The site on carboxy-S-adenosyl-L-methionine synthase from Pseudomonas savastanoi pv. phaseolicola poses a mixed chemical problem: a binder must cover aromatic and aliphatic side chains while accommodating the charged groups among them. The candidate is a 65-residue minibinder with four helices. Nothing here is measured; structures and binding effects alike are computational predictions.

Target sequence: MSKETDRIFAQPLAQVPDFAFNEDVVRVFPDMIKRSVPGYPTIVENLGVLAAQFAQPDTVLYDLGSSLGAVTQALRRHVRSEGCEVIAIDNSSAMVERCREYLNAQNSMFQELLPVQVIEGDILALEFKPASVVALNFTLQFIAPEQRLILLGRIRDALVPGGALILSEKLRFDDEQEHALLTDLHIAFKRANGYSDLEIAQKRSAIENVMKPDSLEEHRQRLLAAGFSKVVPWFQCLNFTSLIALP

Starting binder: SDEEDREFARALARIILPDMKRIYPDNEDYAPFFADDDAALEAIVDSLKENLSRDDIIKFLFLIF

Backbone model:
């Protein structure tokens, strides 16, 4: 009798049940992001506040890459400009389905919210209506690098006078010491918010091989090349930033 | 590759599971997964891959890491 044989045959028939990907699991994701992204609640809430300053009557407010709809909800909470609507677009059927559920709950809790349309689609194929606010909240990095300038140009062309793009991104820093410091501080932030960093450290380089963050200067130059006249950083917390771009 | 995609999903599962344990410590539907053994982890990986695209998983990991 071998001990290896005993282990094999002694394994209980305790099957691990299927892991249900349901509303309880989905609700973990906003908390997970909040604890991972320094300043995330500030960025999202103030996206709504800033949008209220730039919104113009009878225009669209776009939430591009809307995911679970946090920005869309913030836009609807803060913007009251007459004749506006929010268009939320994401290419994930899972995110779109859940976003609609969250917006239905928001509709039940609040009065006088802007109308909203949630679209499952590709923002690169979108035909923009005249817009006063466009949000790219942690979305541009997932667009192929060669398409980013083209998309930004189309956004610039769709923005009415007095409108704005609000762009939020994770940053790389060209200075090696600066980048190392802010990477370490981001890890410290996550650890302070209850994350273990073991598998994070193992997987960071693999993720960065797939999706490398741009620097603030790269974002600024790309926006200027797309035809925006001003780029105004309004927030930075560690290696995360949010920018206002004026057409 | 499929194995690379599973490794990304596994990384996300390892982050989700502690949050679920913290938020839902007494939920019997999730209790079988809190042992954090290989079978429990792979069941979560299977569910993540069934319900989220590769791009969804990478987007979350990019922000987290």
């Amino acid at each position: 009798m071998s001990k290896e044989t005993d282990r094999i045959f002694a394994q209980p028939l305790a099957q691990v049940p299927d892991f249900a990907f349901n509303e309880d699991v989905v609700r973990v994701f906003p908390d997970m992001i909040k604890r991972s992204v320094p300043g995330y609640p500030t960025i999202v809430e103030n996206l709504g506040v800033l949008a209220a300053q730039f919104a113009q009557p009878d225009t669209v407010l776009y939430d591009l890459g809307s995911s679970l709809g946090a920005v869309t909800q913030a836009l609807r909470r803060h913007v009251r400009s007459e004749g506006c609507e929010v268009i939320a677009i994401d290419n994930s059927s899972a995110m779109v389905e859940r976003c609609r559920e969250y917006l239905n709950a928001q509709n039940s809790m609040f009065q006088e919210l802007l109308p909203v349309q949630v679209i499952e689609g590709d923002i690169l194929a979108l035909e923009f209506k005249p817009a006063s606010v466009v949000a790219l909240n942690f979305t541009l990095q997932f667009i192929a690098p060669e398409q980013r300038l083209i998309l930004l140009g189309r956004i610039r062309d769709a923005l009415v006078p007095g409108g704005a793009l609000i762009l939020s991104e994770k940053l790389r820093f060209d200075d090696e010491q600066e980048h190392a410091l802010l990477t370490d501080l981001h890890i410290a932030f996550k650890r302070a918010n209850g994350y273990s960093d073991l598998e994070i450290a193992q997987k960071r380089s693999a993720i960065e091989n797939v999706m490398k963050p741009d620097s603030l200067e790269e974002h600024r130059q790309r926006l200027l090349a797309a035809g925006f006249s001003k780029v105004v950083p309004w927030f930075q917390c560690l290696n995360f930033t949010s920018l206002i771009a004026l057409p | 590759s499929d194995e690379e995609d599973r490794e990304f999903a596994r990384a996300l599962a390892r982050i989700i599971l502690p949050d679920m344990k913290r938020i839902y410590p007494d939920n019997e539907d999730y209790a079988p997964f809190f042992a954090d053994d290989d079978a429990a982890l792979e069941a979560i990986v299977d569910s993540l891959k069934e319900n989220l695209s590769r791009d969804d998983i990478i987007k979350f990991l990019f922000l987290i890491f």

At the outset, binder helix 1 lies along target Val28, Phe29 and Met32, while helix 4 reaches target Ile33, Phe142 and Ile207. Each step makes one or more swaps in the parent, the best design so far, and is judged against it.

Step 1, R22D+F62I+F65Q, reduces predicted binding. Binder position 22 loses its salt bridge to target Asp31, and Ile62 lacks the old phenylalanine's contacts with target Lys170 and Pro213. The binder's terminal residue, now glutamine, leaves target Ile200 and Ile207 for Val37 and Phe240. The pose also moves, so blame cannot be assigned to one swap. The starting design stays.

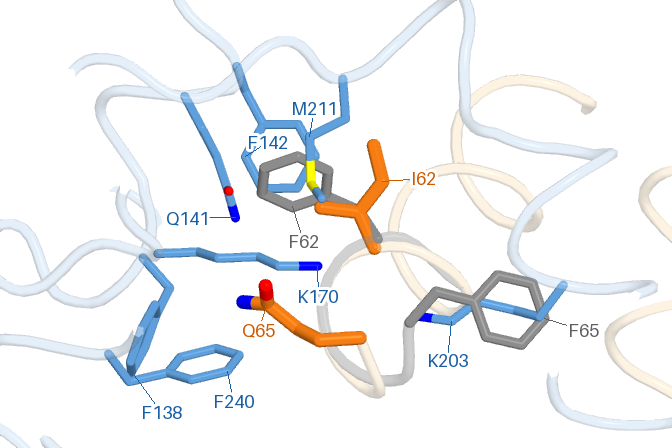
F65Q and F62I near target Phe142, Lys170 and Phe240, with the old binder laid onto the new pose, old side chains gray, new ones orange and target residues blue. Here and below, any dashes link polar atoms that lie close in one sampled model; only those that persist from model to model count as bonds in the text.

Step 2 takes F62I alone, and predicted binding is improved. On helix 4, isoleucine keeps the ring's contacts with target Phe142, Ile207 and Met211 while giving up Gln141, Lys170 and Pro213. A compact branched group probably suits this hydrophobic patch better, which suggests that the previous loss involves the accompanying swaps. F62I is carried forward.

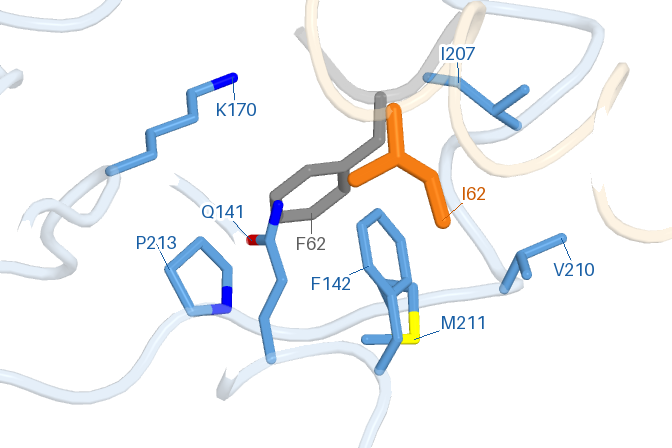
F62I among target Phe142, Ile207 and Met211.

With I15F+D19T in step 3, the design is more likely to bind, by the model. On helix 1, Phe15 retains target Met32 and Tyr195 and adds Glu199. Binder Thr19 preserves the hydrogen bond to target Tyr195 without placing a negative charge beside target Asp31. Both relief of repulsion and broader nonpolar coverage are plausible causes, and both swaps enter the parent.

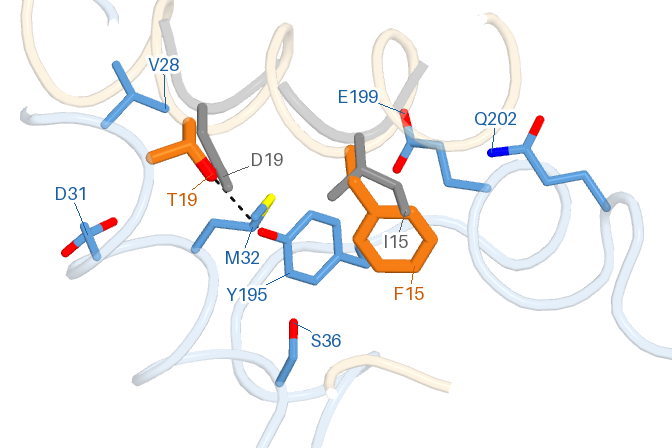
I15F and D19T beside target Asp31, Met32 and Tyr195.

Step 4, I64V+F65Y, leaves predicted binding essentially unchanged. Binder Val64 holds isoleucine's contacts with target Met32, Ser36 and Lys190 and also meets Ile33. The terminal tyrosine adds a hydrogen bond to the backbone of target Gln202 and touches Met211. These additions bring no net benefit, and the parent stands.

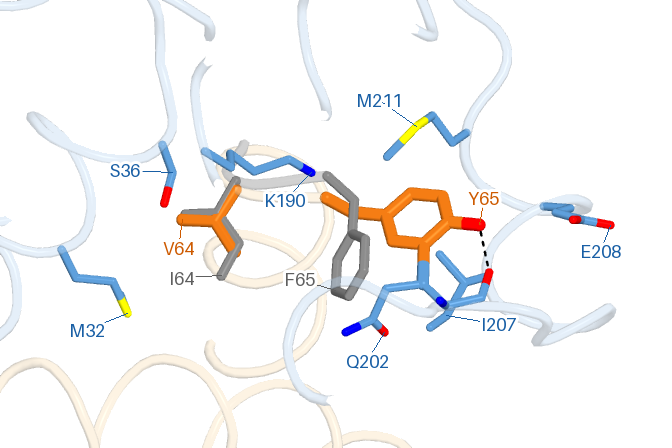
I64V and F65Y with target Met32, Ser36, Gln202 and Met211.

In step 5, Y24F+I64V is about as likely to bind as the parent, by the model. Without its hydroxyl, binder loop residue 24 loses a hydrogen bond to the backbone of target Asp24 but still rests against that residue. Binder Val64 reproduces the contacts of isoleucine. The pair seems tolerated but is not adopted.

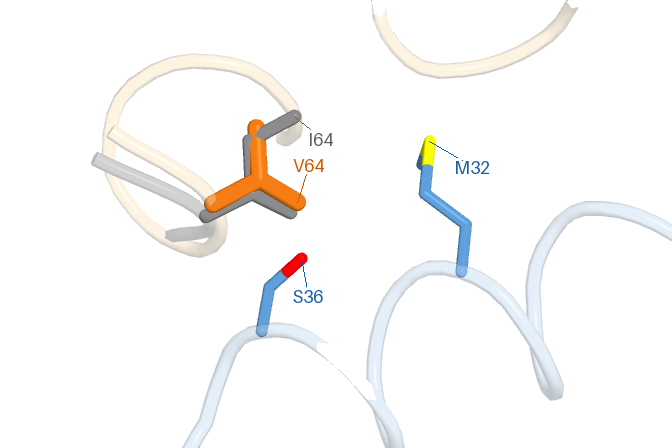
I64V next to target Met32 and Ser36.

Step 6 introduces P18E+D29K+P32D, and predicted binding improves. Binder Lys29 forms a salt bridge to target Glu23 from a loop position that had no stable partner, while binder position 32 lets go of target Pro17. Binder Glu18 stays on target Tyr195 and approaches the like-charged Glu199. The new charge pair may help, as may removing proline from helix 1, but the effects are not separated. All three swaps are kept.

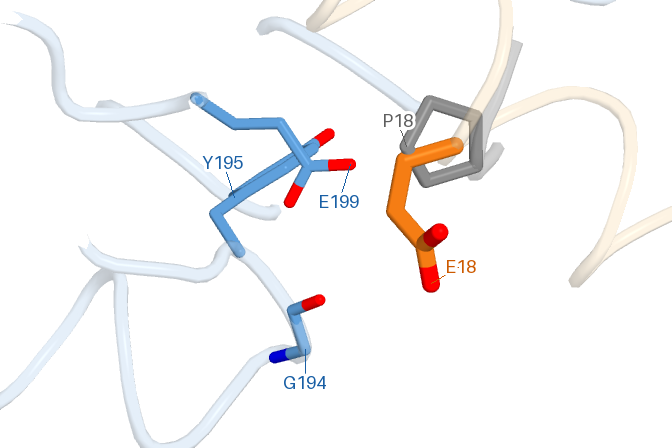
P18E near target Gly194, Tyr195 and Glu199.

Step 7, I62W, makes the design less likely to bind, by the model. The indole reaches target Gln141, Lys170, Lys212 and Pro213 but loses Ile207. Its footprint resembles that of the original phenylalanine, and both aromatics fare worse than isoleucine, suggesting that fit matters more here than reach. The binder keeps Ile62.

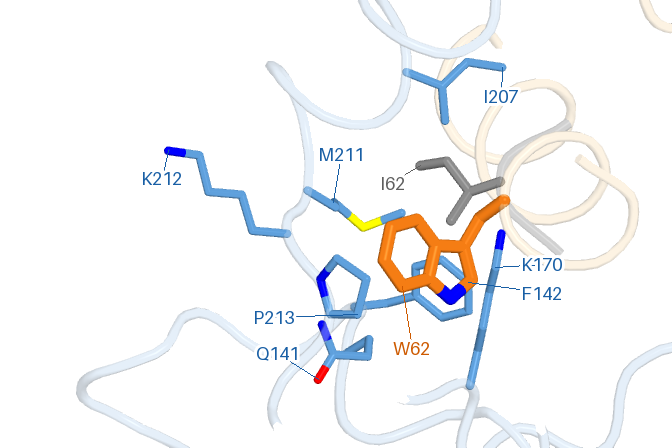
I62W among target Gln141, Phe142, Lys170 and Pro213.

For F8L+R22D+F65Y in step 8, predicted binding is slightly improved. Binder Arg22 faced the positive target Arg35, and aspartate turns that repulsion into a salt bridge. Binder Leu8 maintains contact with target Ile207, while the terminal ring moves from target Ile200 and Lys203 to Ala201 and Met211. The pose shifts, and R22D was also in the losing set of step 1, so its value may depend on context. This design becomes the parent.

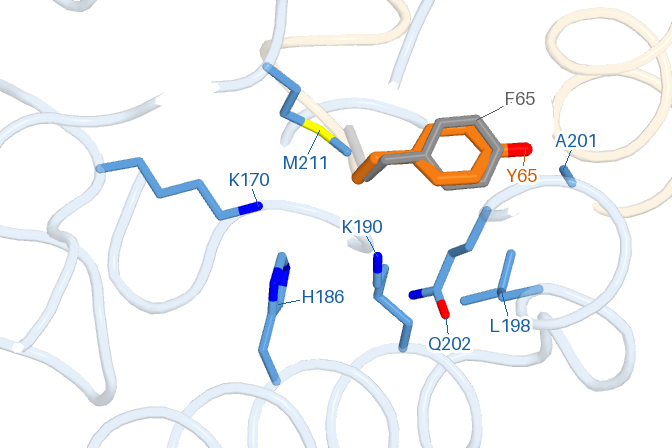
F65Y with target Lys170, Ala201 and Met211.

Step 9, E18Y+S47H+Y65L, slightly reduces predicted binding. Binder Tyr18 extends beyond target Tyr195 to Asp197 and Leu198. On helix 3, His47 keeps serine's hydrogen bond to target Asn22 and adds Val25. Binder Leu65 trades target Ala201 and Met211 for Lys203, Arg204 and Ile207, gaining backbone hydrogen bonds. The contacts do not readily explain the small loss, and the swaps are dropped.

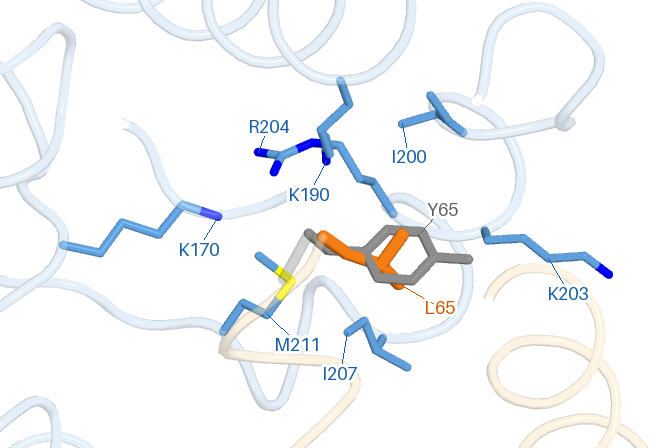
Y65L beside target Lys203, Arg204 and Ile207.

In step 10, L8I+Y24K+Y30E is less likely to bind, by the model. Binder residue 8 loses target Ile207. Both binder loop tyrosines had hydrogen-bonded to target Asp24; in the altered pose, their replacements sit by like charges, lysine near target Arg7 and glutamate near target Glu4. Exchanging those bonds for repulsion probably contributes. The parent is retained.

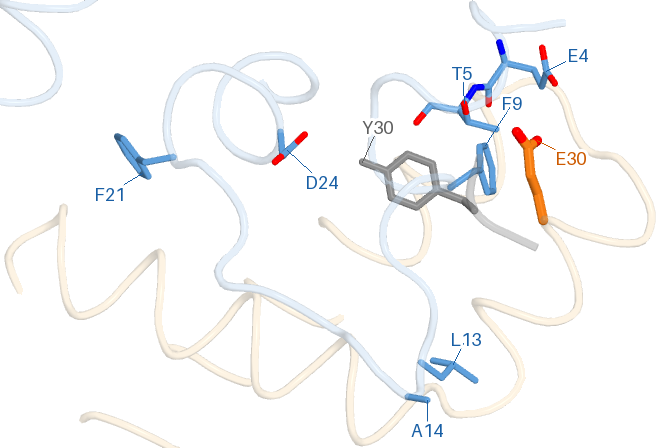
Y30E with target Glu4, Phe9, Phe21 and Asp24.

Step 11 brings F15Y+K29R, with predicted binding effectively unchanged. Binder Tyr15 keeps the ring's neighbours and adds hydrogen bonds to target Lys190 and Gln202. Binder Arg29 preserves the salt bridge that lysine by now makes to target Asp24. The new hydrogen bonds may only repay the cost of taking a hydroxyl out of water. Neither swap is kept.

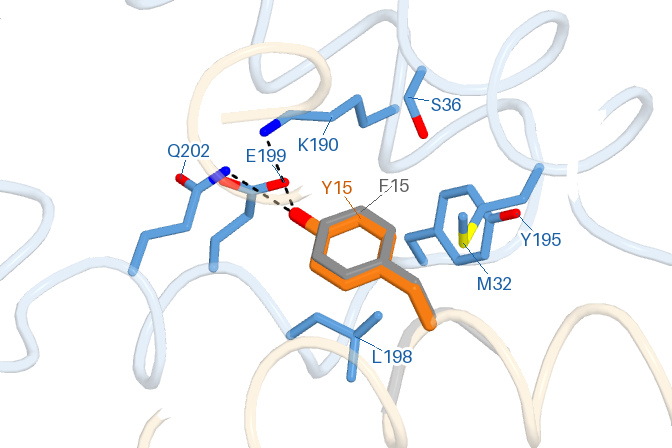
F15Y among target Met32, Lys190, Tyr195 and Gln202.

I16V, in step 12, makes the design slightly more likely to bind, by the model. The shorter helix 1 side chain stays against target Phe29 and exchanges Val25 for Met32, while binder Leu12 also gains target Phe29. Removing a carbon may let the helix settle more comfortably on this surface. The swap joins the parent.

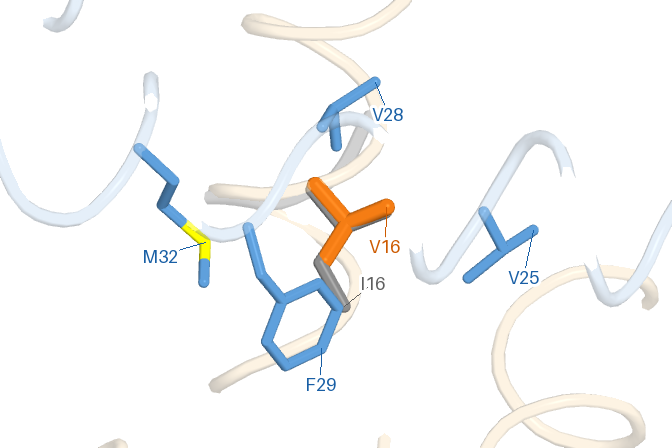
I16V facing target Val25, Phe29 and Met32.

Step 13 combines F15V+K29V+L48F, and predicted binding is reduced. Binder Val15 still meets target Met32 and Tyr195, though with a smaller side chain, and binder Val29 cannot form the salt bridge to target Asp24. On helix 3, Phe48 spreads from target Phe29 to Phe19 and Phe21. The binder repositions, and any of the swaps could be responsible. All are discarded.

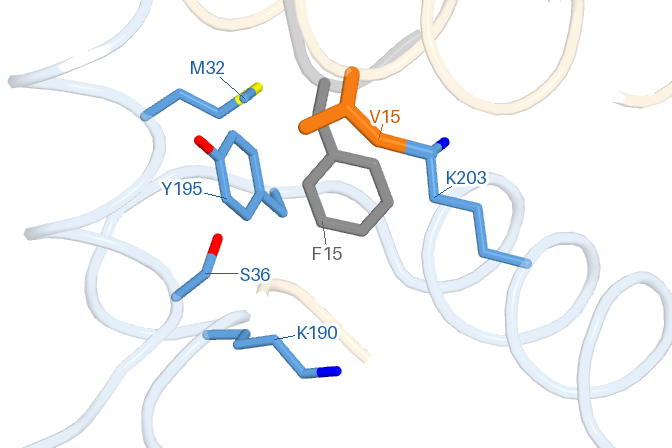
F15V near target Met32, Tyr195 and Lys203.

Step 14, D32I+D46M+F60W, reduces predicted binding. Binder positions 32 and 46, previously without lasting contacts, now touch target Ala10 and graze target Pro17, respectively. Binder Trp60 occupies phenylalanine's pocket of target Phe29, Ile33, Leu68 and Met95 and adds Met32, but binder Leu61 loses target Ile207. The larger ring may nudge helix 4, although it is not tested alone. The parent stays.

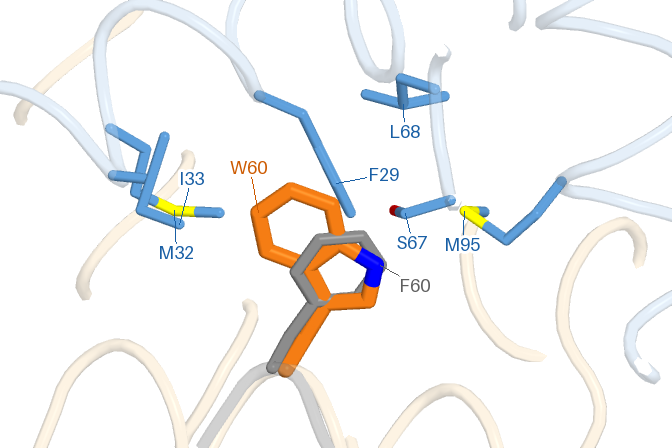
F60W among target Phe29, Ile33, Leu68 and Met95.

With S47F in step 15, the design is slightly less likely to bind, by the model. The ring reaches target Val25 and Val26 but gives up serine's hydrogen bond to target Asn22 and its contact with Phe21. Binder Asn51 also loses its bond to target Asn22. As in the histidine variant, binder Ala43 parts from target Phe21, suggesting that bulk here disturbs the seating of helix 3. Serine remains.

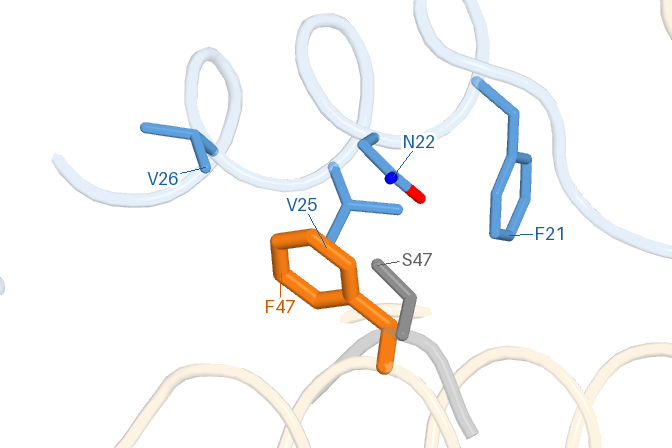
S47F beside target Phe21, Asn22, Val25 and Val26.

Step 16, Y65F, leaves predicted binding about the same. The binder's terminal residue keeps its backbone hydrogen bond to target Lys170 and its contact with Met211, while trading target Lys203 for Gln202, Ser205 and Ile207 and adding a backbone bond to His186. The hydroxyl appears dispensable, but with no gain the parent keeps tyrosine.

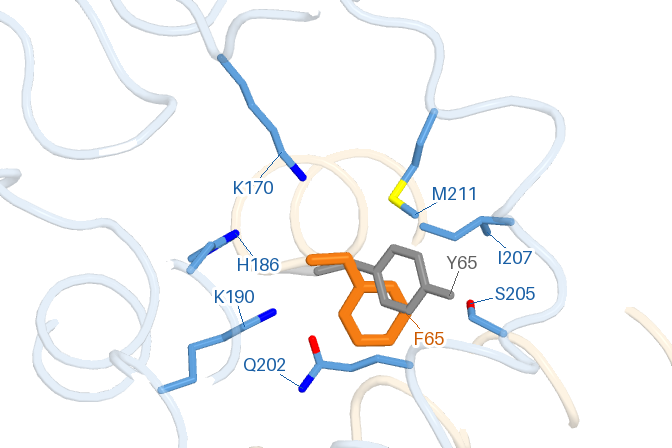
Y65F with target Lys170, His186, Ile207 and Met211.

In step 17, E7T+I23M+F60Y gives reduced predicted binding. On helix 1, residue 7 goes from brushing target Arg204 to touching Ala206, and residue 23 exchanges target Asp31 for Arg27. Binder Tyr60 hydrogen-bonds to target Ser67 but loses Leu68. A hydroxyl may be costly in this mostly nonpolar pocket, though the other swaps could share the blame. None is carried forward.

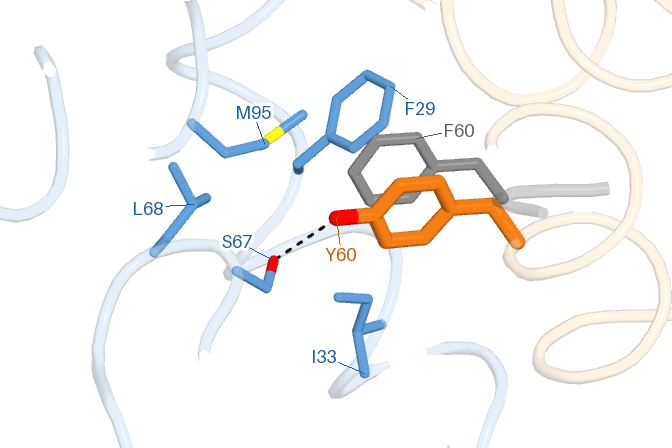
F60Y near target Phe29, Ser67, Leu68 and Met95.

Step 18, A11T+E18F+A43L, is about as likely to bind as the parent, by the model. Binder Thr11 hydrogen-bonds to target Arg204, where alanine only skimmed target Gln202. Binder Phe18 adds target Gly194 to Tyr195, and binder Leu43 adds target Ala14 to Phe21. Meanwhile binder Tyr24 loses its hold on target Asp24, perhaps offsetting the gains. The parent is kept.

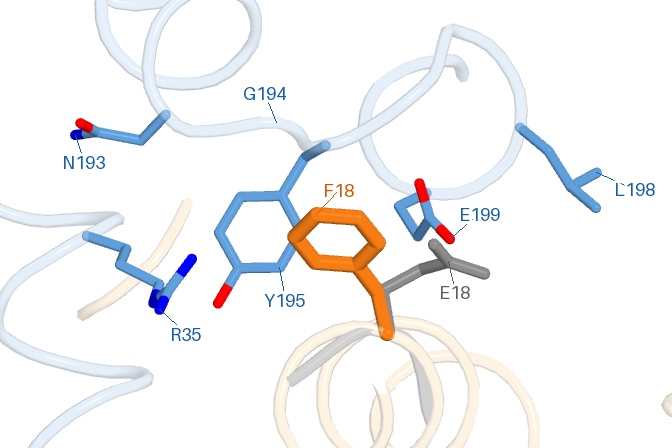
E18F beside target Gly194 and Tyr195.

The best design overall is the one from step 12, which is far more likely to bind than the start, by the model, and has a confidently predicted interface. It carries F8L+I15F+I16V+P18E+D19T+R22D+D29K+P32D+F62I+F65Y.

Final binder: SDEEDRELARALARFVLETMKDIYPDNEKYADFFADDDAALEAIVDSLKENLSRDDIIKFLILIY

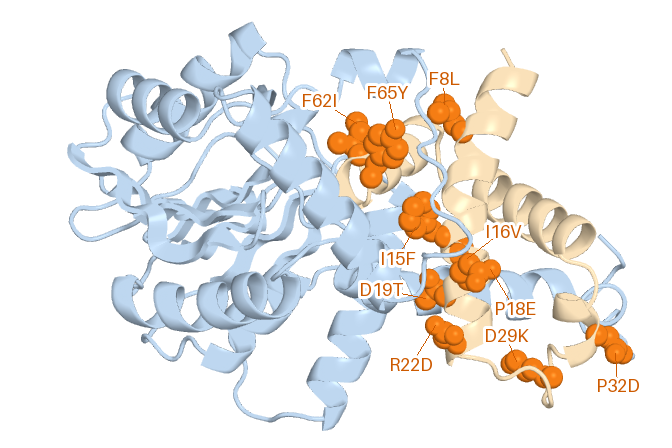
The whole final complex, with the target pale blue, the binder pale orange and side chains that differ from the start as orange spheres.

The predictions favor a hydrophobic centre built from side chains of well-matched size. On helix 1, binder Leu12, Phe15 and Val16 together cover target Phe29, Met32 and Tyr195. On helix 4, Phe60 sits among target Phe29, Ile33, Leu68 and Met95, binder Leu63 meets target Val37 and Phe138, and binder Ile62 lies against target Phe142 and Met211. Single swaps support a compact aliphatic group at binder position 62 and, more weakly, valine at 16 and serine at 47. Position 65 accepts phenylalanine or tyrosine, with its backbone bonded to target Lys170.

Around that centre, the favored designs complement the target's polar groups: binder Thr19 bonds to target Tyr195, binder Asp22 pairs with target Arg35, and binder Tyr24, Lys29 and Tyr30 gather around target Asp24. The evidence for these comes from combined swaps and is less certain. The predictions argue against aromatic bulk at binder position 62 and, mildly, at 47. More tentatively, they disfavor a larger or more polar ring at 60 and charged replacements for the loop tyrosines. Extra contacts or hydrogen bonds alone are no reason to expect tighter binding.